# Substitutions in a minibinder against molybdopterin-guanine dinucleotide biosynthesis protein B

The target, molybdopterin-guanine dinucleotide biosynthesis protein B from Chloroflexota: MNTPPIIAIVGRSGSGKTTFMEKLIPELKARGWRVGVIKHHGHTSPLDQPGKDTWRHAEAGADRVAIASSVELALFERLSRCPAPTEIVARFFTDMDIILAEGYRQSELPKIEICRAARSSELLCEPDELLAIMSDLRFPISVPQFDLEDVAGVADLIEARFLNSGSA

The starting minibinder, of 83 residues: SREEKLAEVLEELAELLRREGVPEDDIERRLRRVAHQFRKHARANPEASVAELFEAAIANPFKGLDSPIARRAKEFVRRAARQ

Predicted structure:
């Protein structure tokens, strides 16, 4: 029952979601947390590389294919529907402390929105969906708001809300 | 200095956790949690004693360990911080 919390990182294409996650992940890891990542992929094309042995096994009808080395594991699974982020985490991420989800705007997950003035002056999410906003703009709402570069401030918020609560 | 005391306590804490059978990668992560909280509180509280800094730093980092191990780790750090 102790699945890790999942936080969605949302924003318009080109707002810097991946760049922010590239800074947040090492910050949380330096603080001693195990970090998992899931990403919503909106395409129906295969994720594996065409022509690879694993791709050929899947094309032959394998329902699940794994490839492993001494340092990495990759797993590909044929799906009949898009799984909820909570389903993915419950199956594969129970040994993580926190999960960052790139995308999943339409989910019920708590959301951190990245909003750059150069891309848009309007938020995607309603205030009651937002855990925080990272922006070079300020919005007249009570949601915590951080400068685009304030990765440490966001990590502090995540720790306070999800990682340091319930300690005995 | 505060950093020298932090390093000393963390080294001894690592040995204690190792003797308790905690895996090395888990020890490393927990030491990072202690160090981060210690340094964060030190920056926010320039006048805080080493004992006060360690008390803040040990609130959470042993979450998930067996209760007796977590208690011994906290008590060890409290004792070491007073020296």
């Amino acid at each position: 029952m102790n699945t890790p919390p999942i936080i969605a990182i949302v924003g318009r294409s080109g707002s810097g979601k991946t760049t922010f996650m590239e800074k947040l992940i090492p910050e949380l890891k330096a603080r001693g947390w195990r970090v998992g990542v899931i990403k919503h992929h909106g395409h129906t094309s295969p994720l594996d590389q065409p022509g690879k042995d694993t791709w050929r096994h899947a094309e032959a009808g394998a329902d699940r294919v794994a490839i492993a080395s001494s340092v990495e594991l990759a797993l590909f699974e044929r799906l009949s529907r898009c799984p909820a982020p909570t389903e993915i985490v419950a199956r594969f991420f129970t040994d993580m402390d926190i999960i960052l989800a790139e995308g999943y705007r339409q989910s019920e997950l708590p959301k951190i929105e990245i909003c750059r003035a150069a891309r848009s002056s309007e938020l995607l999410c309603e205030p009651d969906e937002l855990l925080a906003i990272m922006s070079d703009l300020r919005f007249p709402i009570s949601v915590p708001q951080f400068d685009l570069e304030d990765v440490a401030g966001v990590a502090d918020l995540i720790e306070a809300r999800f990682l340091n609560s319930g300690s005995a | 200095s505060r950093e020298e005391k932090l390093a000393e306590v963390l080294e001894e804490l690592a040995e204690l956790l190792r003797r308790e059978g905690v895996p090395e990668d888990d020890i490393e992560r927990r030491l990072r949690r202690v160090a981060h909280q210690f340094r964060k509180h030190a920056r926010a509280n320039p006048e805080a004693s080493v004992a006060e800094l360690f008390e803040a730093a040990i609130a959470n980092p042993f979450k998930g360990l067996d209760s007796p191990i977590a208690r011994r780790a906290k008590e060890f750090v409290r004792r070491a911080a007073r020296q």

The target site comprised two helices and neighbouring loops, with Arg34 on a nearby strand. From binder helix 2, Arg29, Arg32 and Arg33 lay against the target's Gly32–Arg34 segment, and His36 hydrogen-bonded to target Arg31. Binder Arg33 and Lys40 formed salt bridges with target Asp97 and Asp156, respectively. From helix 3, Asn60 rested against target Asn164.

All structures and outcomes here were computed predictions, without experimental confirmation. Each design was made from, and compared with, the best so far, called the incumbent. Substituted residues always belong to the binder.

## Design 1: Tyr36, Arg59 and Tyr60

With tyrosine in place of His36, arginine in place of Ala59 and tyrosine in place of Asn60, the modelled interface improved, and this design became the incumbent. Tyr36 preserved the hydrogen bond and packing with target Arg31, while Arg59, like alanine, only grazed target Ala168. Tyr60 reached further than asparagine, lying against target Asn164, Ser165 and Ala168 and hydrogen-bonding to the Asn164 backbone. Binder Lys63 also gained a hydrogen bond to the target's Ser165 backbone. The broad ring at position 60 plausibly helped, although no substitution was tested alone.

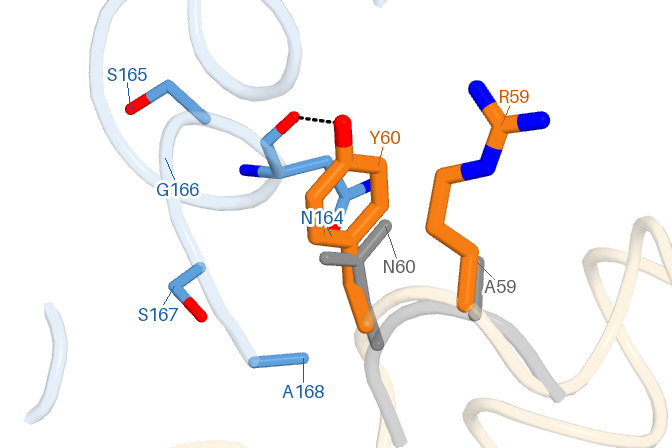
Tyrosine in place of Asn60 and arginine in place of Ala59, with old side chains gray, new ones orange and target Asn164–Ala168 blue. These views use one predicted model apiece and draw its polar contacts as dashes; the text follows the consensus of the predictions, so the two can differ.

## Design 2: Leu32 and Ser33

Leucine in place of Arg32 and serine in place of Arg33 were predicted to be very harmful. The arginines had hydrogen-bonded to the target backbone at Lys29 and Gly32, and Arg33 had paired with target Asp97. The binder could no longer be placed reliably, perhaps because neither replacement offered a long, positively charged side chain.

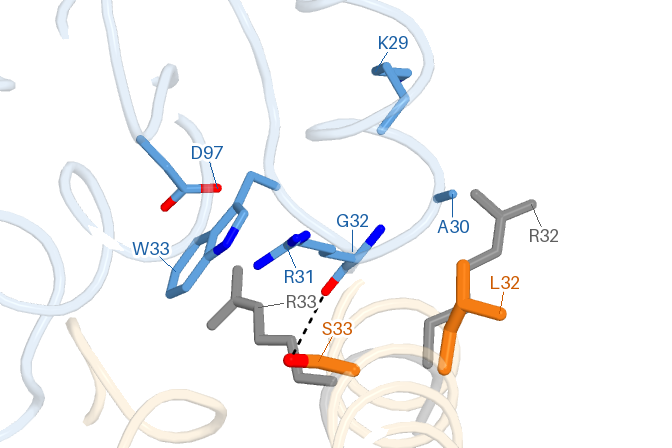
Leucine in place of Arg32 and serine in place of Arg33, beside target Lys29–Trp33 and Asp97.

## Design 3: Asn37 and Asn60

The design with asparagine in place of both Gln37 and Tyr60 ranked lower. Shortening residue 37 removed its glancing contacts with target Glu159 and Asn164. Asn60 touched target Trp33 and hydrogen-bonded to Asn164, but lacked the ring's packing along the loop. Binder Lys63 lost its hydrogen bond and Arg32 its packing. New bonds from binder Arg29 to target Gly32 and Asp97 apparently did not compensate.

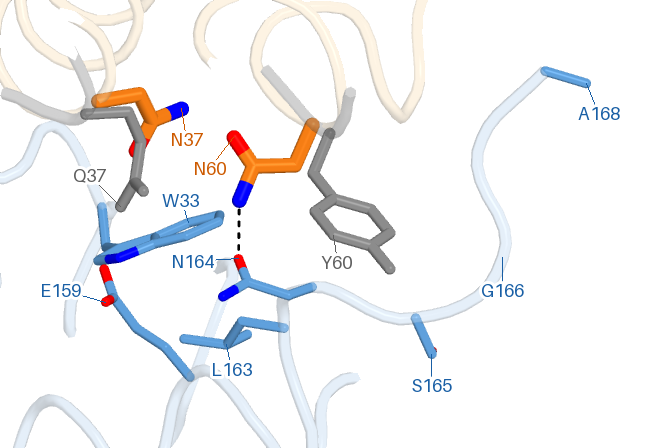
Asparagine in place of Gln37 and Tyr60, near target Trp33, Glu159, Asn164 and Ser165.

## Design 4: Glu32 and Val59

Glutamate in place of Arg32, with valine in place of Arg59, was expected to reduce affinity greatly. No dependable binding arrangement emerged. Glutamate reversed the charge and could not donate arginine's hydrogen bond to the target's Lys29 backbone. Position 59 had little contact to lose, but valine, a poor helix former, may have unsettled helix 3.

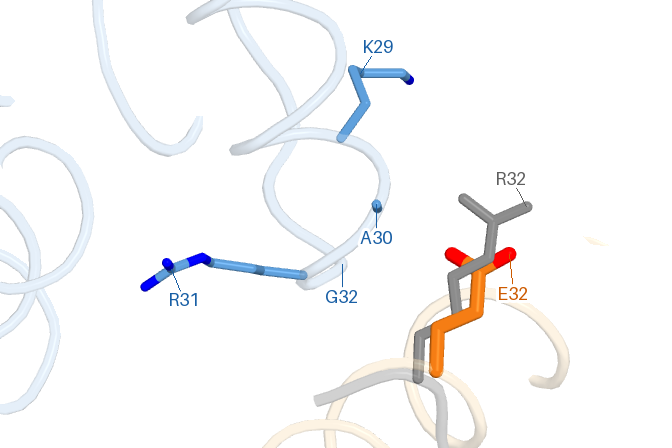
Glutamate in place of Arg32, beside target Lys29–Gly32.

## Design 5: Pro32 and Phe60

With proline in place of Arg32 and phenylalanine in place of Tyr60, the modelled interface deteriorated sharply, and the binder's position became uncertain. Neither side chain could supply the former hydrogen bonds to the target backbone at Lys29 and Asn164. Proline also lacks an amide hydrogen and may have distorted helix 2.

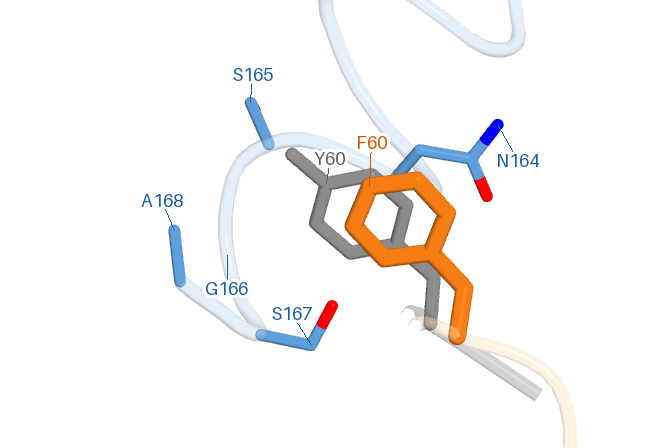
Phenylalanine in place of Tyr60, beside target Asn164–Ala168.

## Design 6: Leu59 and Asn60

Leucine in place of Arg59 and asparagine in place of Tyr60 produced a design that ranked far lower and had no convincing fit. Losing the ring against target Asn164, Ser165 and Ala168 probably contributed. Asn60 had accompanied a smaller decline in design 3, however, so the partner substitution seemed to matter too.

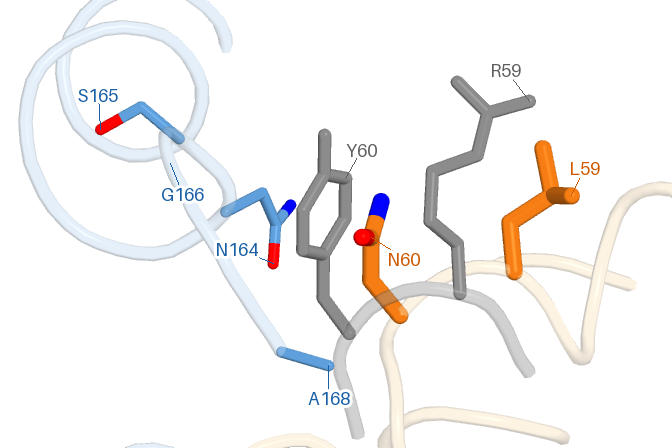
Leucine in place of Arg59 and asparagine in place of Tyr60, near target Asn164, Ser165 and Ala168.

## Design 7: Gly57 and Val63

Glycine in place of Ala57 and valine in place of Lys63 were predicted to be harmful, leaving the complex poorly defined. Lys63, in the loop after helix 3, had touched target Ala168 and donated a hydrogen bond to the Ser165 backbone, which valine's side chain could not do. Ala57 had no consistent target contact, but flexible glycine may have loosened its helix.

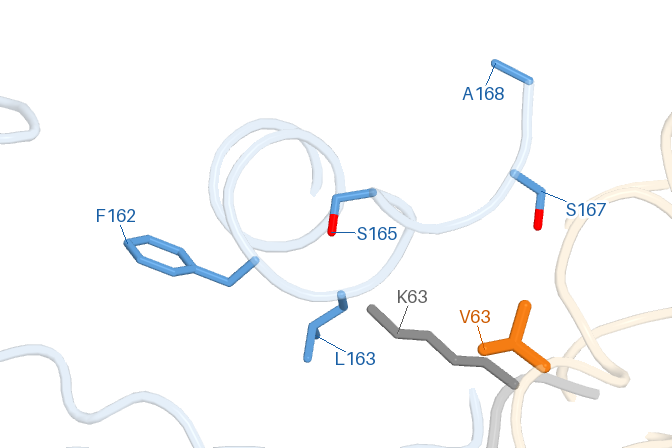
Valine in place of Lys63, near target Phe162, Leu163, Ser165 and Ala168.

## Design 8: Glu37 and Asp60

Glutamate in place of Gln37 and aspartate in place of Tyr60 were expected to reduce affinity severely. The model found no trustworthy placement. The ring that had lain against target Asn164 was gone, and the added negative charges may have been repelled by target Glu159, which Gln37 had brushed.

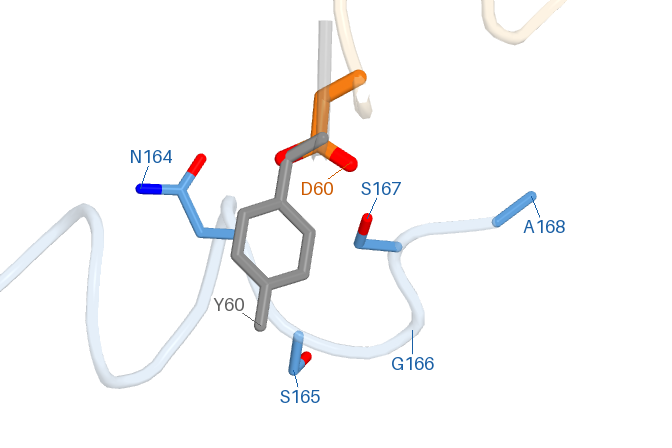
Aspartate in place of Tyr60, beside target Asn164–Ala168.

## Design 9: Phe60 and Leu74

With phenylalanine in place of Tyr60 and leucine in place of Lys74, the design ranked lower. Phe60 lay against target Asn164 and Ser167 but lacked tyrosine's hydrogen bond. On helix 4, Leu74 lost lysine's faint contact with target Ala168. Either loss could have contributed.

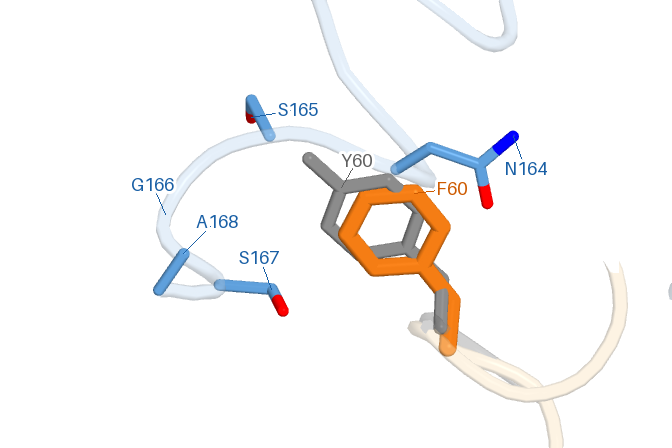
Phenylalanine in place of Tyr60, with target Asn164–Ala168.

## Design 10: His59 and Arg60

Histidine in place of Arg59 and arginine in place of Tyr60 made the modelled interface deteriorate greatly. A flexible, charged side chain may have been a poor replacement for the ring along target Asn164 and Ser165, but the predicted complex was too uncertain to show the cause.

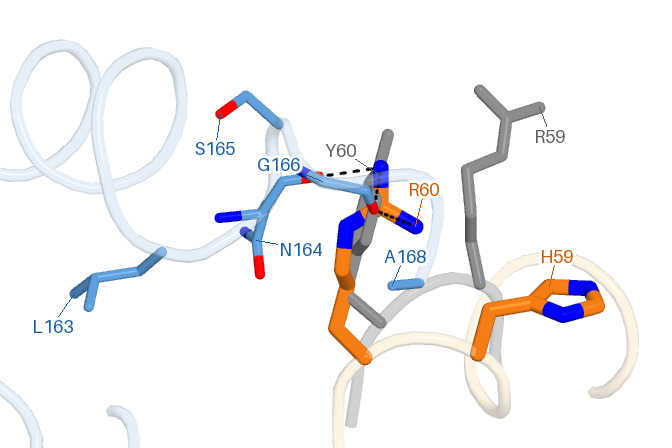
Histidine in place of Arg59 and arginine in place of Tyr60, near target Leu163–Gly166 and Ala168.

## Design 11: Gln29 and Tyr40

Glutamine in place of Arg29 and tyrosine in place of Lys40 were predicted to be strongly harmful, and no reliable orientation remained. Glutamine removed a positive charge close to target Arg34, but tyrosine sacrificed the salt bridge to target Asp156. That loss may have outweighed any relief from repulsion.

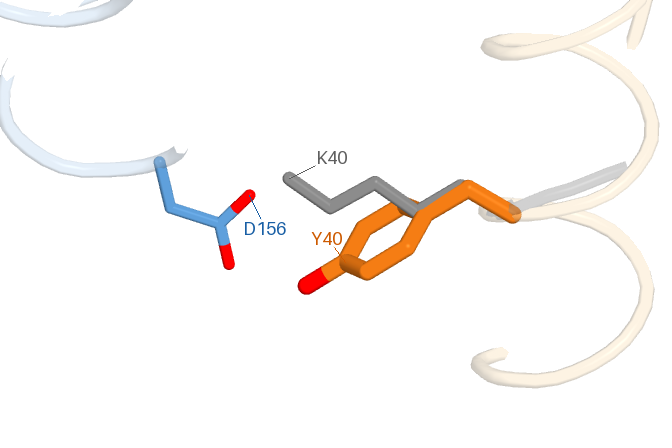
Tyrosine in place of Lys40, near target Asp156, with the variant superimposed on the incumbent's pose.

## Design 12: Ile33 and Glu36

The design carrying isoleucine in place of Arg33 and glutamate in place of Tyr36 ranked far lower and could not be positioned with confidence. Isoleucine could not pair with target Asp97. Glutamate might have attracted target Arg31, but lacked the ring that both histidine and tyrosine had laid against it.

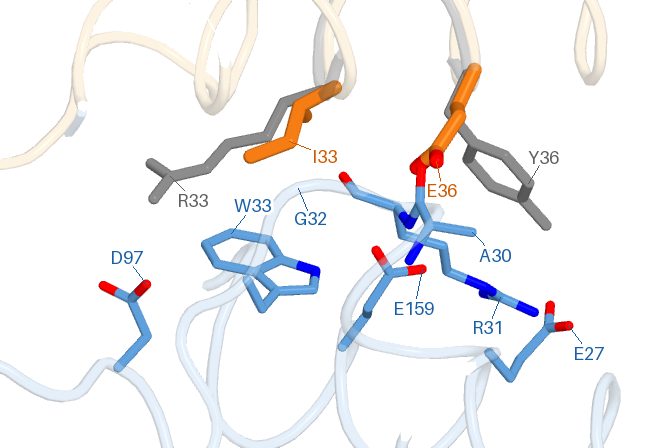
Isoleucine in place of Arg33 and glutamate in place of Tyr36, superimposed on the incumbent's pose near target Arg31–Trp33 and Asp97.

## Design 13: Lys32 and Phe60

Lysine in place of Arg32 and phenylalanine in place of Tyr60 were expected to enhance affinity, and both were carried forward. Lys32 still rested on target Gly32, and Phe60 on target Asn164 and Ala168. Each position lost a hydrogen bond, so the contacts did not explain the gain. Design 5 differed from this one only at position 32, showing a strong predicted preference for lysine over proline.

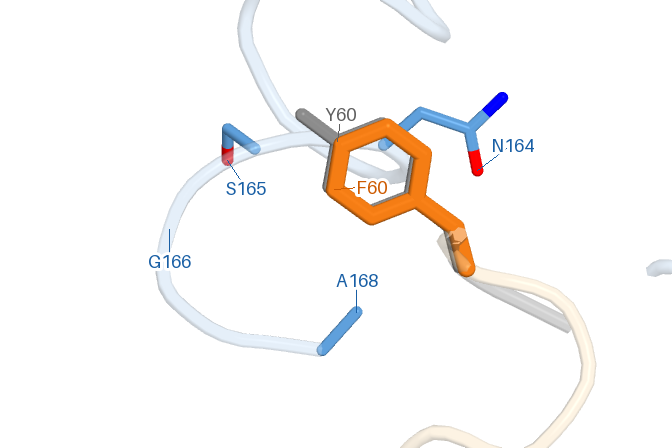
Phenylalanine in place of Tyr60, beside target Asn164–Gly166 and Ala168.

## Design 14: Ala61 and Val63

With alanine in place of Pro61 and valine in place of Lys63, the modelled interface improved, giving a new incumbent. The binder shifted on the target. Position 63 exchanged its hydrogen bond to target Ser165 for packing against target Trp33 and Asn164. Binder Gln37 gained a hydrogen bond to target Glu159, and the backbones of binder Arg59 and target Ser165 bonded. Meanwhile, binder Phe60 left target Ala168, and binder Lys40 approached the like-charged target Arg31.

Residue 61 made no persistent target contact in either form, but removing proline may have let helix 3 and its loop settle differently. Val63 had also appeared in the lower-ranked design 7, so it did not guarantee a gain.

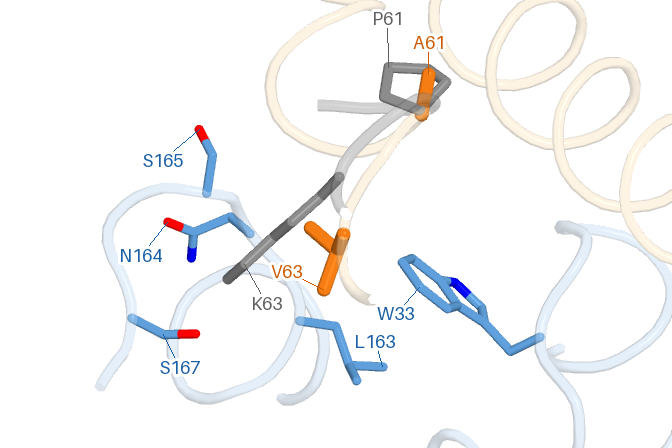
Alanine in place of Pro61 and valine in place of Lys63, near target Trp33 and Leu163–Ser165.

## Design 15: Tyr60 and Asn64

With tyrosine in place of Phe60 and asparagine in place of Gly64, the design ranked higher and became the incumbent. Tyr60 kept phenylalanine's packing against target Trp33, Glu159 and Asn164 and extended it to Leu163. In the binder loop, Asn64 hydrogen-bonded to target Asp97, where glycine had made no lasting contact. Either addition could have accounted for the gain.

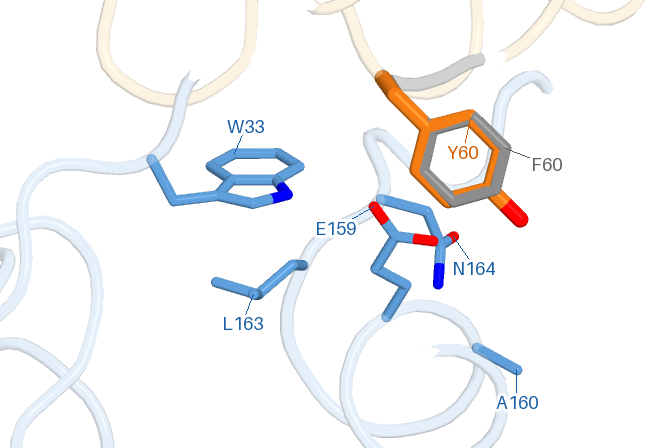
Tyrosine in place of Phe60, among target Trp33, Glu159, Ala160, Leu163 and Asn164.

## The resulting binder and the target's preferences

Design 15 was the best overall, ranking far above the start with a confidently predicted interface. It carried the new residues Lys32, Tyr36, Arg59, Tyr60, Ala61, Val63 and Asn64.

Its sequence: SREEKLAEVLEELAELLRREGVPEDDIERRLKRVAYQFRKHARANPEASVAELFEAAIRYAFVNLDSPIARRAKEFVRRAARQ

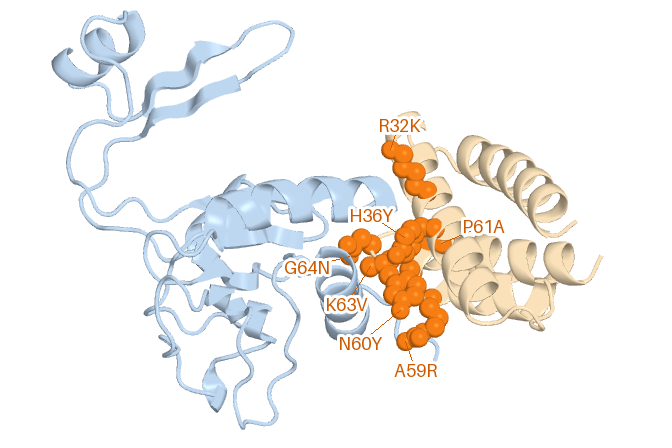
The whole final complex, with the target pale blue, the binder pale orange and side chains differing from the start as orange spheres.

On binder helix 2, the predictions favored long, positive side chains: lysine or arginine at position 32 against target Gly32, Arg33 paired with target Asp97, and Lys40 paired with target Asp156. Between them, a hydrogen-bonding ring at position 36 suited target Arg31, and Gln37 reached target Glu159.

On helix 3 and its loop, they favored tyrosine or phenylalanine at position 60 and, together with Ala61, a compact nonpolar valine at 63. Residues 60 and 63 both lay against target Trp33 and Asn164, while Asn64 offered a hydrogen bond to target Asp97 and the Arg59 backbone met target Ser165.

The predictions disfavored designs that removed helix 2's positive charges, introduced proline at 32, placed acids at 32, 36, 37 or 60, or gave up the ring at 60. Designs replacing Arg59 also fared poorly, for reasons its contacts did not explain. Because substitutions came in groups, most of these preferences remained inferences about individual positions.